# Changing a minibinder against E. coli thermosensitive gluconokinase

The target is thermosensitive gluconokinase from Escherichia coli.

Target sequence: MAGESFILMGVSGSGKTLIGSKVAALLSAKFIDGDDLHPAKNIDKMSQGIPLSDEDRLPWLERLNDASYSLYKKNETGFIVCSSLKKQYRDILRKGSPHVHFLWLDGDYETILARMQRRAGHFMPVALLKSQFEALERPQADEQDIVRIDINHDIANVTEQCRQAVLAIRQNRICAKEGSASDQRCE

Starting binder: QLSDEEEEREVRAYFRRAADYYYRRRGYRGRRRRRRARRRLRRYFGVDLFDLYDMYSDYMAQLARRR

A model of the two together, with the target as the first chain:
Amino acid sequence: MAGESFILMGVSGSGKTLIGSKVAALLSAKFIDGDDLHPAKNIDKMSQGIPLSDEDRLPWLERLNDASYSLYKKNETGFIVCSSLKKQYRDILRKGSPHVHFLWLDGDYETILARMQRRAGHFMPVALLKSQFEALERPQADEQDIVRIDINHDIANVTEQCRQAVLAIRQNRICAKEGSASDQRCE
Amino acid sequence: QLSDEEEEREVRAYFRRAADYYYRRRGYRGRRRRRRARRRLRRYFGVDLFDLYDMYSDYMAQLARRR
Repeated sequence: MAGESFILMGVSGSGKTLIGSKVAALLSAKFIDGDDLHPAKNIDKMSQGIPLSDEDRLPWLERLNDASYSLYKKNETGFIVCSSLKKQYRDILRKGSPHVHFLWLDGDYETILARMQRRAGHFMPVALLKSQFEALERPQADEQDIVRIDINHDIANVTEQCRQAVLAIRQNRICAKEGSASDQRCE
Repeated sequence: QLSDEEEEREVRAYFRRAADYYYRRRGYRGRRRRRRARRRLRRYFGVDLFDLYDMYSDYMAQLARRR
């Protein structure tokens, strides 16, 4: 049986790391923070305050795709944190493995801003969060491997939505494999 | 309402303060004070340096397109 990857996507402040780590623990799955896989060149640019370009991100995204391929070949389940705001990024992440899906932690600007400000004792320029919403290319119907998770709920509820999404994805894979039209259990 | 230049300065200053927390500087004093500041900044931001840097990179790209 081949393995699978679930990518936690969404703007900064949506809860990707917290939710991803909780659902990975519930399912006894691996948890991979995508930021840990940046090549040394990107780390050096960050330390110098030089912004990363789309071109700088490509080698990093390929490393995350390689991690997904490894999980697939090793018959393991893993959760990978990556904002994945542009379709170009999502296309790189989904290439090369049929068992990559995205869990989109979707919250509106006001909800996420309020959460970030409540946690911070020190205000953040709102332009930074606005940049994330401007960068976000919201998934459309042609990306059928993305499940929307509404984050306007408490952490336990959002975690359970993610767990339910995983179970539904697994069930759909079983139905597709078995020639779906003849089995009621695949509805 | 901030001009693009005023906003950019505010964003750069904010990022520099956060980056200073994560990267050691020559001549910086008060090692115990820095450890306390690191704990407070992690608690205050709720977002690690990489998330902040991602936001910063997107902001700078968007600003460049406006020019």

All structures and outcomes here are computed, not measured by experiment.

## Y23H

Does Y23H affect how the binder binds the target?

Result: It seems to: predicted binding improves. In the binder's first helix, tyrosine and the smaller histidine both rest against target Ser47. The new contacts appear elsewhere, as binder Asp51 gains hydrogen bonds to target Ser12 and the Gly13 backbone, so the benefit may be indirect. This mutant becomes the working design.

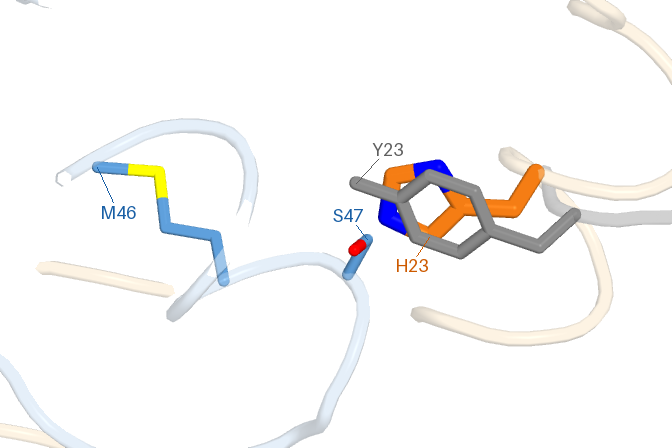
Y23H beside target Met46 and Ser47, with the old side chain gray, the new one orange and target residues blue. Each close-up shows one of several predicted models, with close polar atoms joined by dashes; the text goes by what most predictions agree on, which may be fewer bonds.

## R42W, Y53D and M55R

What happens to binding when the binder carries R42W, Y53D and M55R?

Result: Predicted binding deteriorates sharply, and the mutant cannot be placed reliably on the target. Binder Arg42, in the second helix, has no stable contact to lose. In the third helix, Tyr53 holds target Met46, while Met55 nestles among target Ser12, Met116, Met124, Leu128 and Gln132. Charges probably suit these largely nonpolar sites poorly, though no change is isolated. The working design stays.

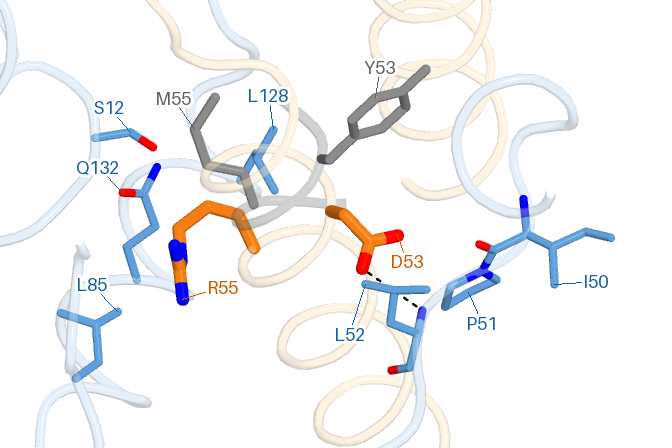
M55R and Y53D, with target residues including Ser12, Pro51, Leu52 and Leu128.

## E7K, V11I and F50V

Does the binder bind better with E7K, V11I and F50V?

Result: No, it is predicted to bind far worse. The binder shifts, and its first-helix positions 7 and 11 leave target Ala127 and Leu128 for Phe123. In the third helix, Phe50 lies against target Asp35 and His38, whereas valine meets Asp33 and Val81. Losing the ring may unseat the binder, but the other changes could contribute. None is kept.

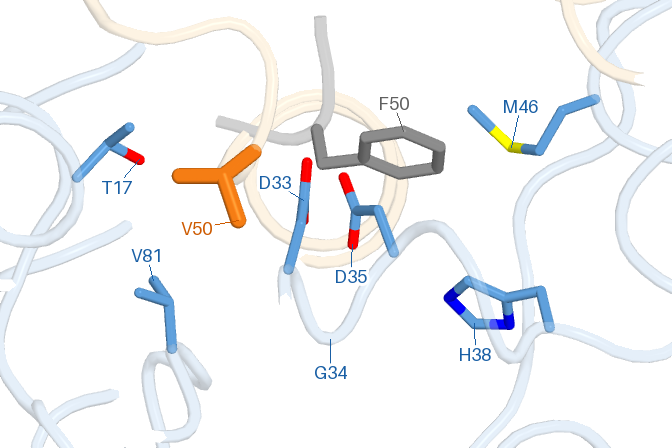
F50V among target residues including Asp33, Asp35, His38 and Val81.

## R42V, M55Q and Y59A

After R42V, M55Q and Y59A, does the binder bind more or less avidly?

Result: Much less avidly, by prediction, and no dependable bound arrangement emerges. Glutamine makes binder position 55 polar, and alanine removes the third-helix Tyr59 ring that touches target Ala127. Either seems a likelier cause than replacing binder Arg42, which has no lasting contact. The mutant is set aside.

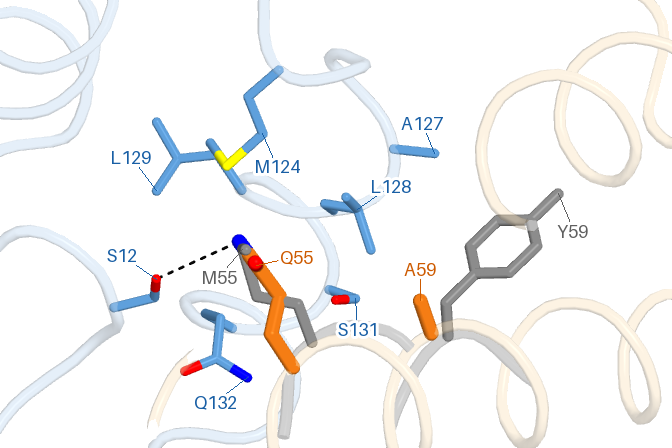
M55Q and Y59A near target Met124, Ala127, Leu128 and Gln132.

## E7S, R43S and Y59M

Do E7S, R43S and Y59M make this a better binder?

Result: No, a far worse one in the model. Binder Ser7 only grazes target Ala127, which Glu7 leans on, and position 43 has no steady partner either way. Met59 keeps target Ala127 and adds Ser131. Elsewhere, binder Asp51 and Asp54 lose hydrogen bonds to target Ser12, Gly13 and Ser83. Those losses may matter, but cannot be traced to one change. Nothing is carried forward.

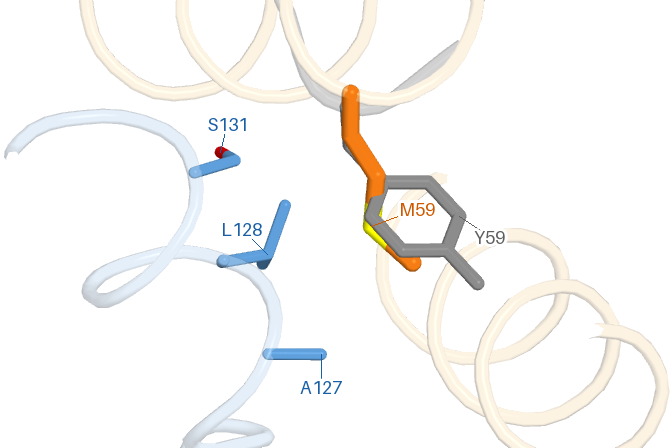
Y59M beside target Ala127, Leu128 and Ser131.

## Y44E, D51E and D58T

Do Y44E, D51E and D58T affect binding?

Result: They seem to: computed binding improves. In the binder's second helix, Glu44 keeps tyrosine's contact with target His122 and adds a hydrogen bond, a natural role for a carboxylate. In the third, Glu51 still bonds to the target's Gly13 backbone but loses the Ser12 hydrogen bond and Lys16 salt bridge. Thr58 touches target Ser131, giving up aspartate's links to Arg57, Gln132 and Ala135, while binder Asp54 picks up a bond to that glutamine.

These mixed gains and losses do not single out a cause. All three changes join Y23H in the working design.

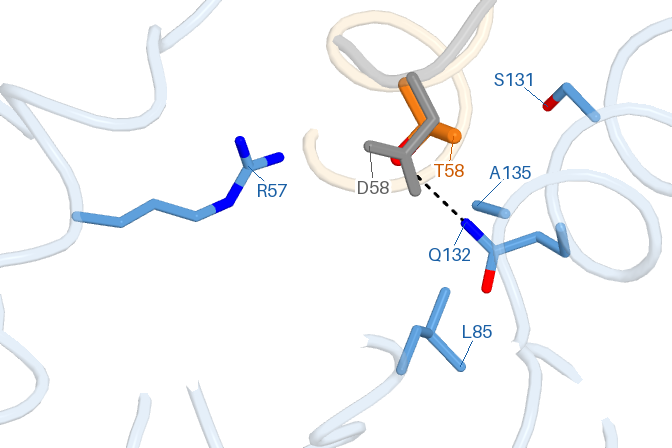
D58T with target Arg57, Ser131, Gln132 and Ala135.

## H23F

What happens to binding when the binder carries H23F?

Result: Predicted binding deteriorates. Binder His23 just brushes target Ser47, whereas phenylalanine lies against Ile43, Met46 and Ser47. The added contacts do not explain the decline. Since tyrosine also trails histidine, a larger ring may be unwelcome here. His23 stays.

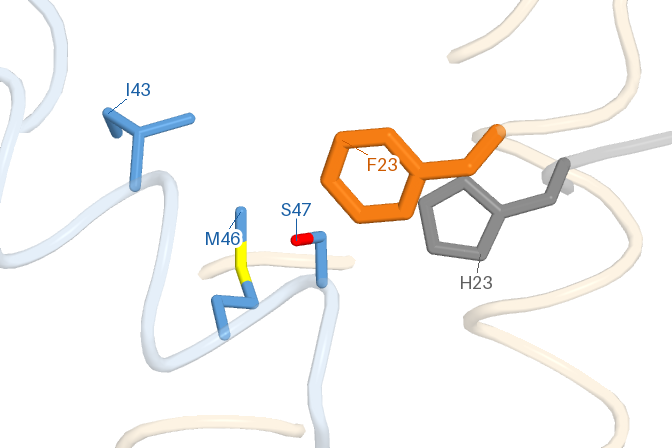
H23F beside target Ile43, Met46 and Ser47.

## M55K

Does the binder bind better with M55K?

Result: No, modelled binding is far worse. Binder Lys55 still reaches target Ser12, Met124 and Gln132 but loses Met116 and Leu128. This mostly hydrophobic pocket probably resists burying a charged or polar group, which also fits the mutants containing Arg55 and Gln55. Met55 stays.

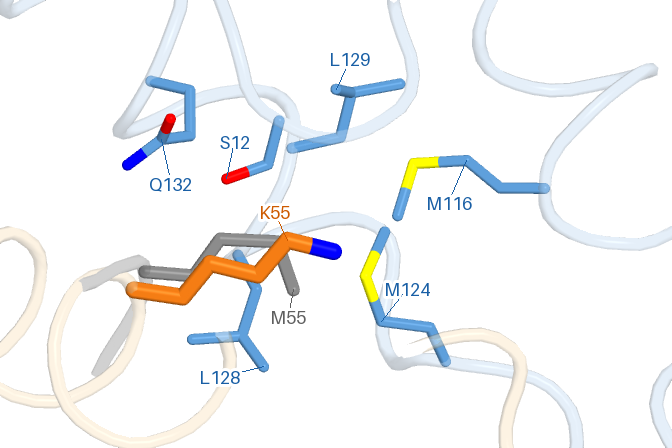
M55K among target Ser12, Met116, Met124, Leu128 and Gln132.

## H23F, Y59F and A61N

After H23F, Y59F and A61N, is binding more or less avid?

Result: Less avid, the prediction suggests. Binder Phe23 again reaches target Met46 and Ser47. Phe59, lacking the hydroxyl, keeps target Ala127 but loses Ser131, and Asn61 adds a hydrogen bond to the target's Leu52 backbone. H23F is unfavorable alone and could account for the decline. The working design is unchanged.

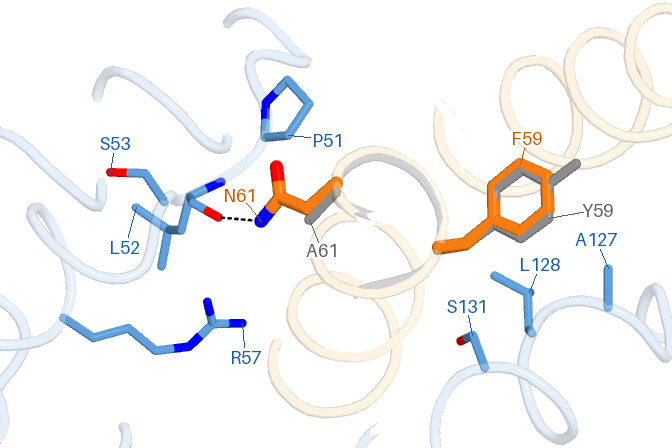
Y59F and A61N near target Leu52, Ala127 and Ser131.

## M60L

Does M60L make this a better binder?

Result: No, predicted binding is about the same. At this third-helix position, methionine and leucine both cover target Pro51, so either nonpolar side chain seems adequate. Contacts shift elsewhere with no evident net effect. Met60 is retained.

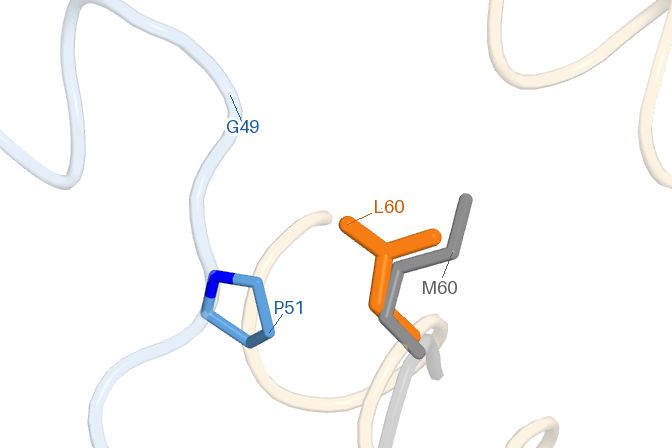
M60L beside target Gly49 and Pro51.

## A61N

Does A61N alone affect binding?

Result: It doesn't appear to in the model. Binder Ala61, in the third helix, has no regular partner, while asparagine bonds to the target's Leu52 backbone. That bond may merely repay the cost of taking the amide out of water. The change is not kept.

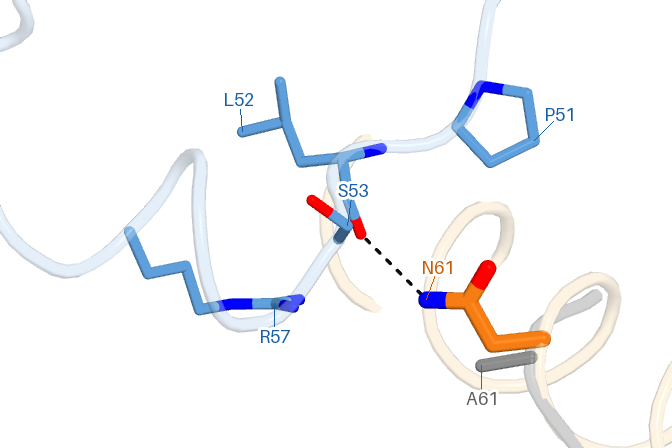
A61N near target Pro51, Leu52, Ser53 and Arg57.

## Y14R

What happens to binding when the binder carries Y14R?

Result: Binding is expected to deteriorate greatly. Tyr14, in the binder's first helix, spreads across target His122, Phe123, Met124, Pro125 and Leu128. Arginine bonds to the backbone of this stretch but stays snug only against Phe123 and Pro125. Hydrogen bonds apparently cannot replace the ring's broad coverage. Tyr14 stays.

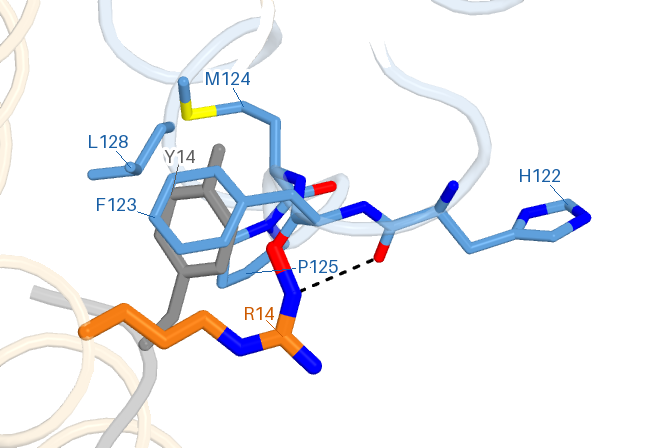
Y14R with target His122, Phe123, Met124, Pro125 and Leu128.

## Y14F, H23F and R42L

Does the binder bind better with Y14F, H23F and R42L?

Result: No, it is predicted to bind worse. Binder Phe14 preserves tyrosine's contacts, and Leu42, like arginine, finds no steady partner. Phe23 again meets target Met46 and Ser47, and its effect alone makes it a plausible cause. None of these changes is kept.

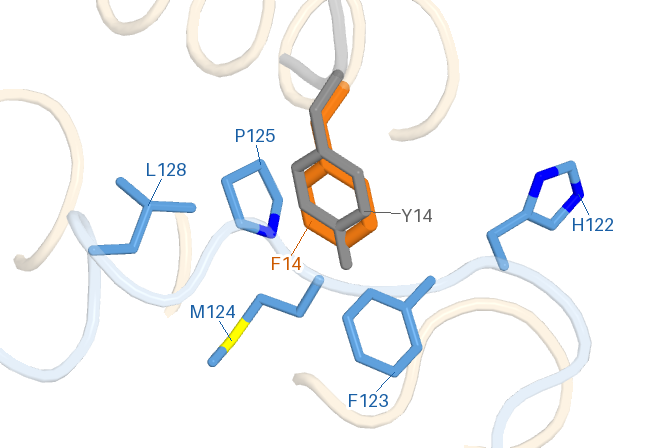
Y14F beside target His122 through Pro125 and Leu128.

## Y14F, Y59F and M60L

After Y14F, Y59F and M60L, does the binder bind more or less avidly?

Result: Less avidly, as computed. Binder Phe14 loses target His122 this time, while Phe59 and Leu60 keep their predecessors' partners. Salt bridges from binder Arg38 to target Asp33 and from binder Asp54 to target Arg57 disappear. Because M60L alone is neutral, one or both tyrosine hydroxyls may matter, though neither is tested separately. The working design stands.

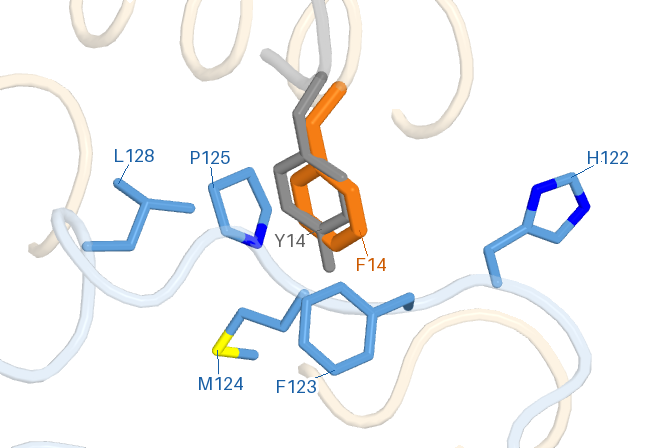
Y14F with target His122, Phe123, Met124, Pro125 and Leu128.

## R42I, F50L and Y59H

Do R42I, F50L and Y59H make this a better binder?

Result: No, a worse one by prediction. Binder Leu50 keeps target Asp35 but trades His38, Ile43 and Met46 for Trp60 and Val81. Binder His59 adds a hydrogen bond to target Ser131 and contact with Leu128, while position 42 remains unengaged. As with valine, losing the binder's Phe50 ring is a plausible but unisolated cause. The mutant is set aside.

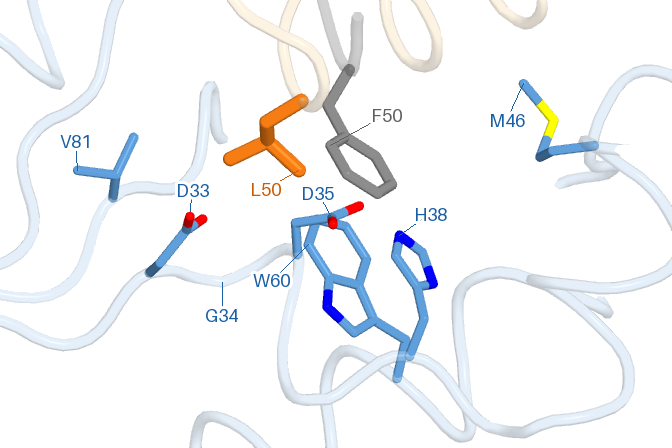
F50L among target Asp35, His38, Met46, Trp60 and Val81.

## The design with Y23H, Y44E, D51E and D58T

The best design carries these four changes. It is predicted to bind far better than the start, with a confidently modelled interface.

Final binder: QLSDEEEEREVRAYFRRAADYYHRRRGYRGRRRRRRARRRLRREFGVDLFELYDMYSTYMAQLARRR

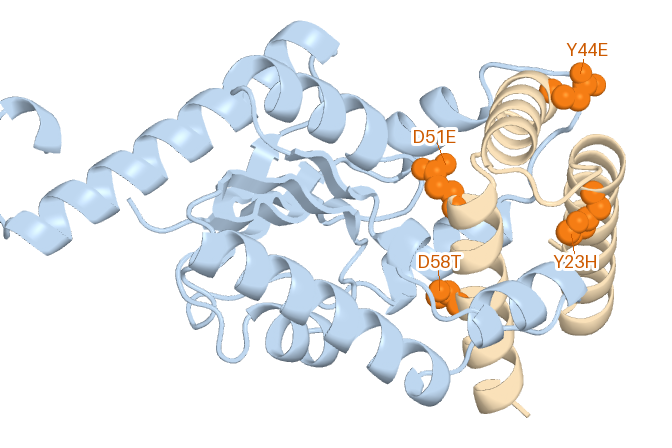
The whole final complex, with the target pale blue, the binder pale orange and side chains that differ from the start as orange spheres.

## What this target wants from a binder

The predictions most clearly favor methionine at binder position 55, in the pocket by target Met116, Met124 and Leu128, and tyrosine at 14, across the target's His122 to Pro125 loop. Combined changes suggest keeping binder Phe50 against target His38, Ile43 and Met46, and binder Tyr59 against target Ala127 and Ser131.

Around these anchors, the predictions prefer histidine to a larger ring at binder position 23, and favor Glu44, Glu51 and Thr58 as a set. Taken singly, leucine at 60 and asparagine at 61 are tolerated. They disfavor charged or polar side chains at 55 and trading the ring at 14 for arginine, even though that trade adds hydrogen bonds.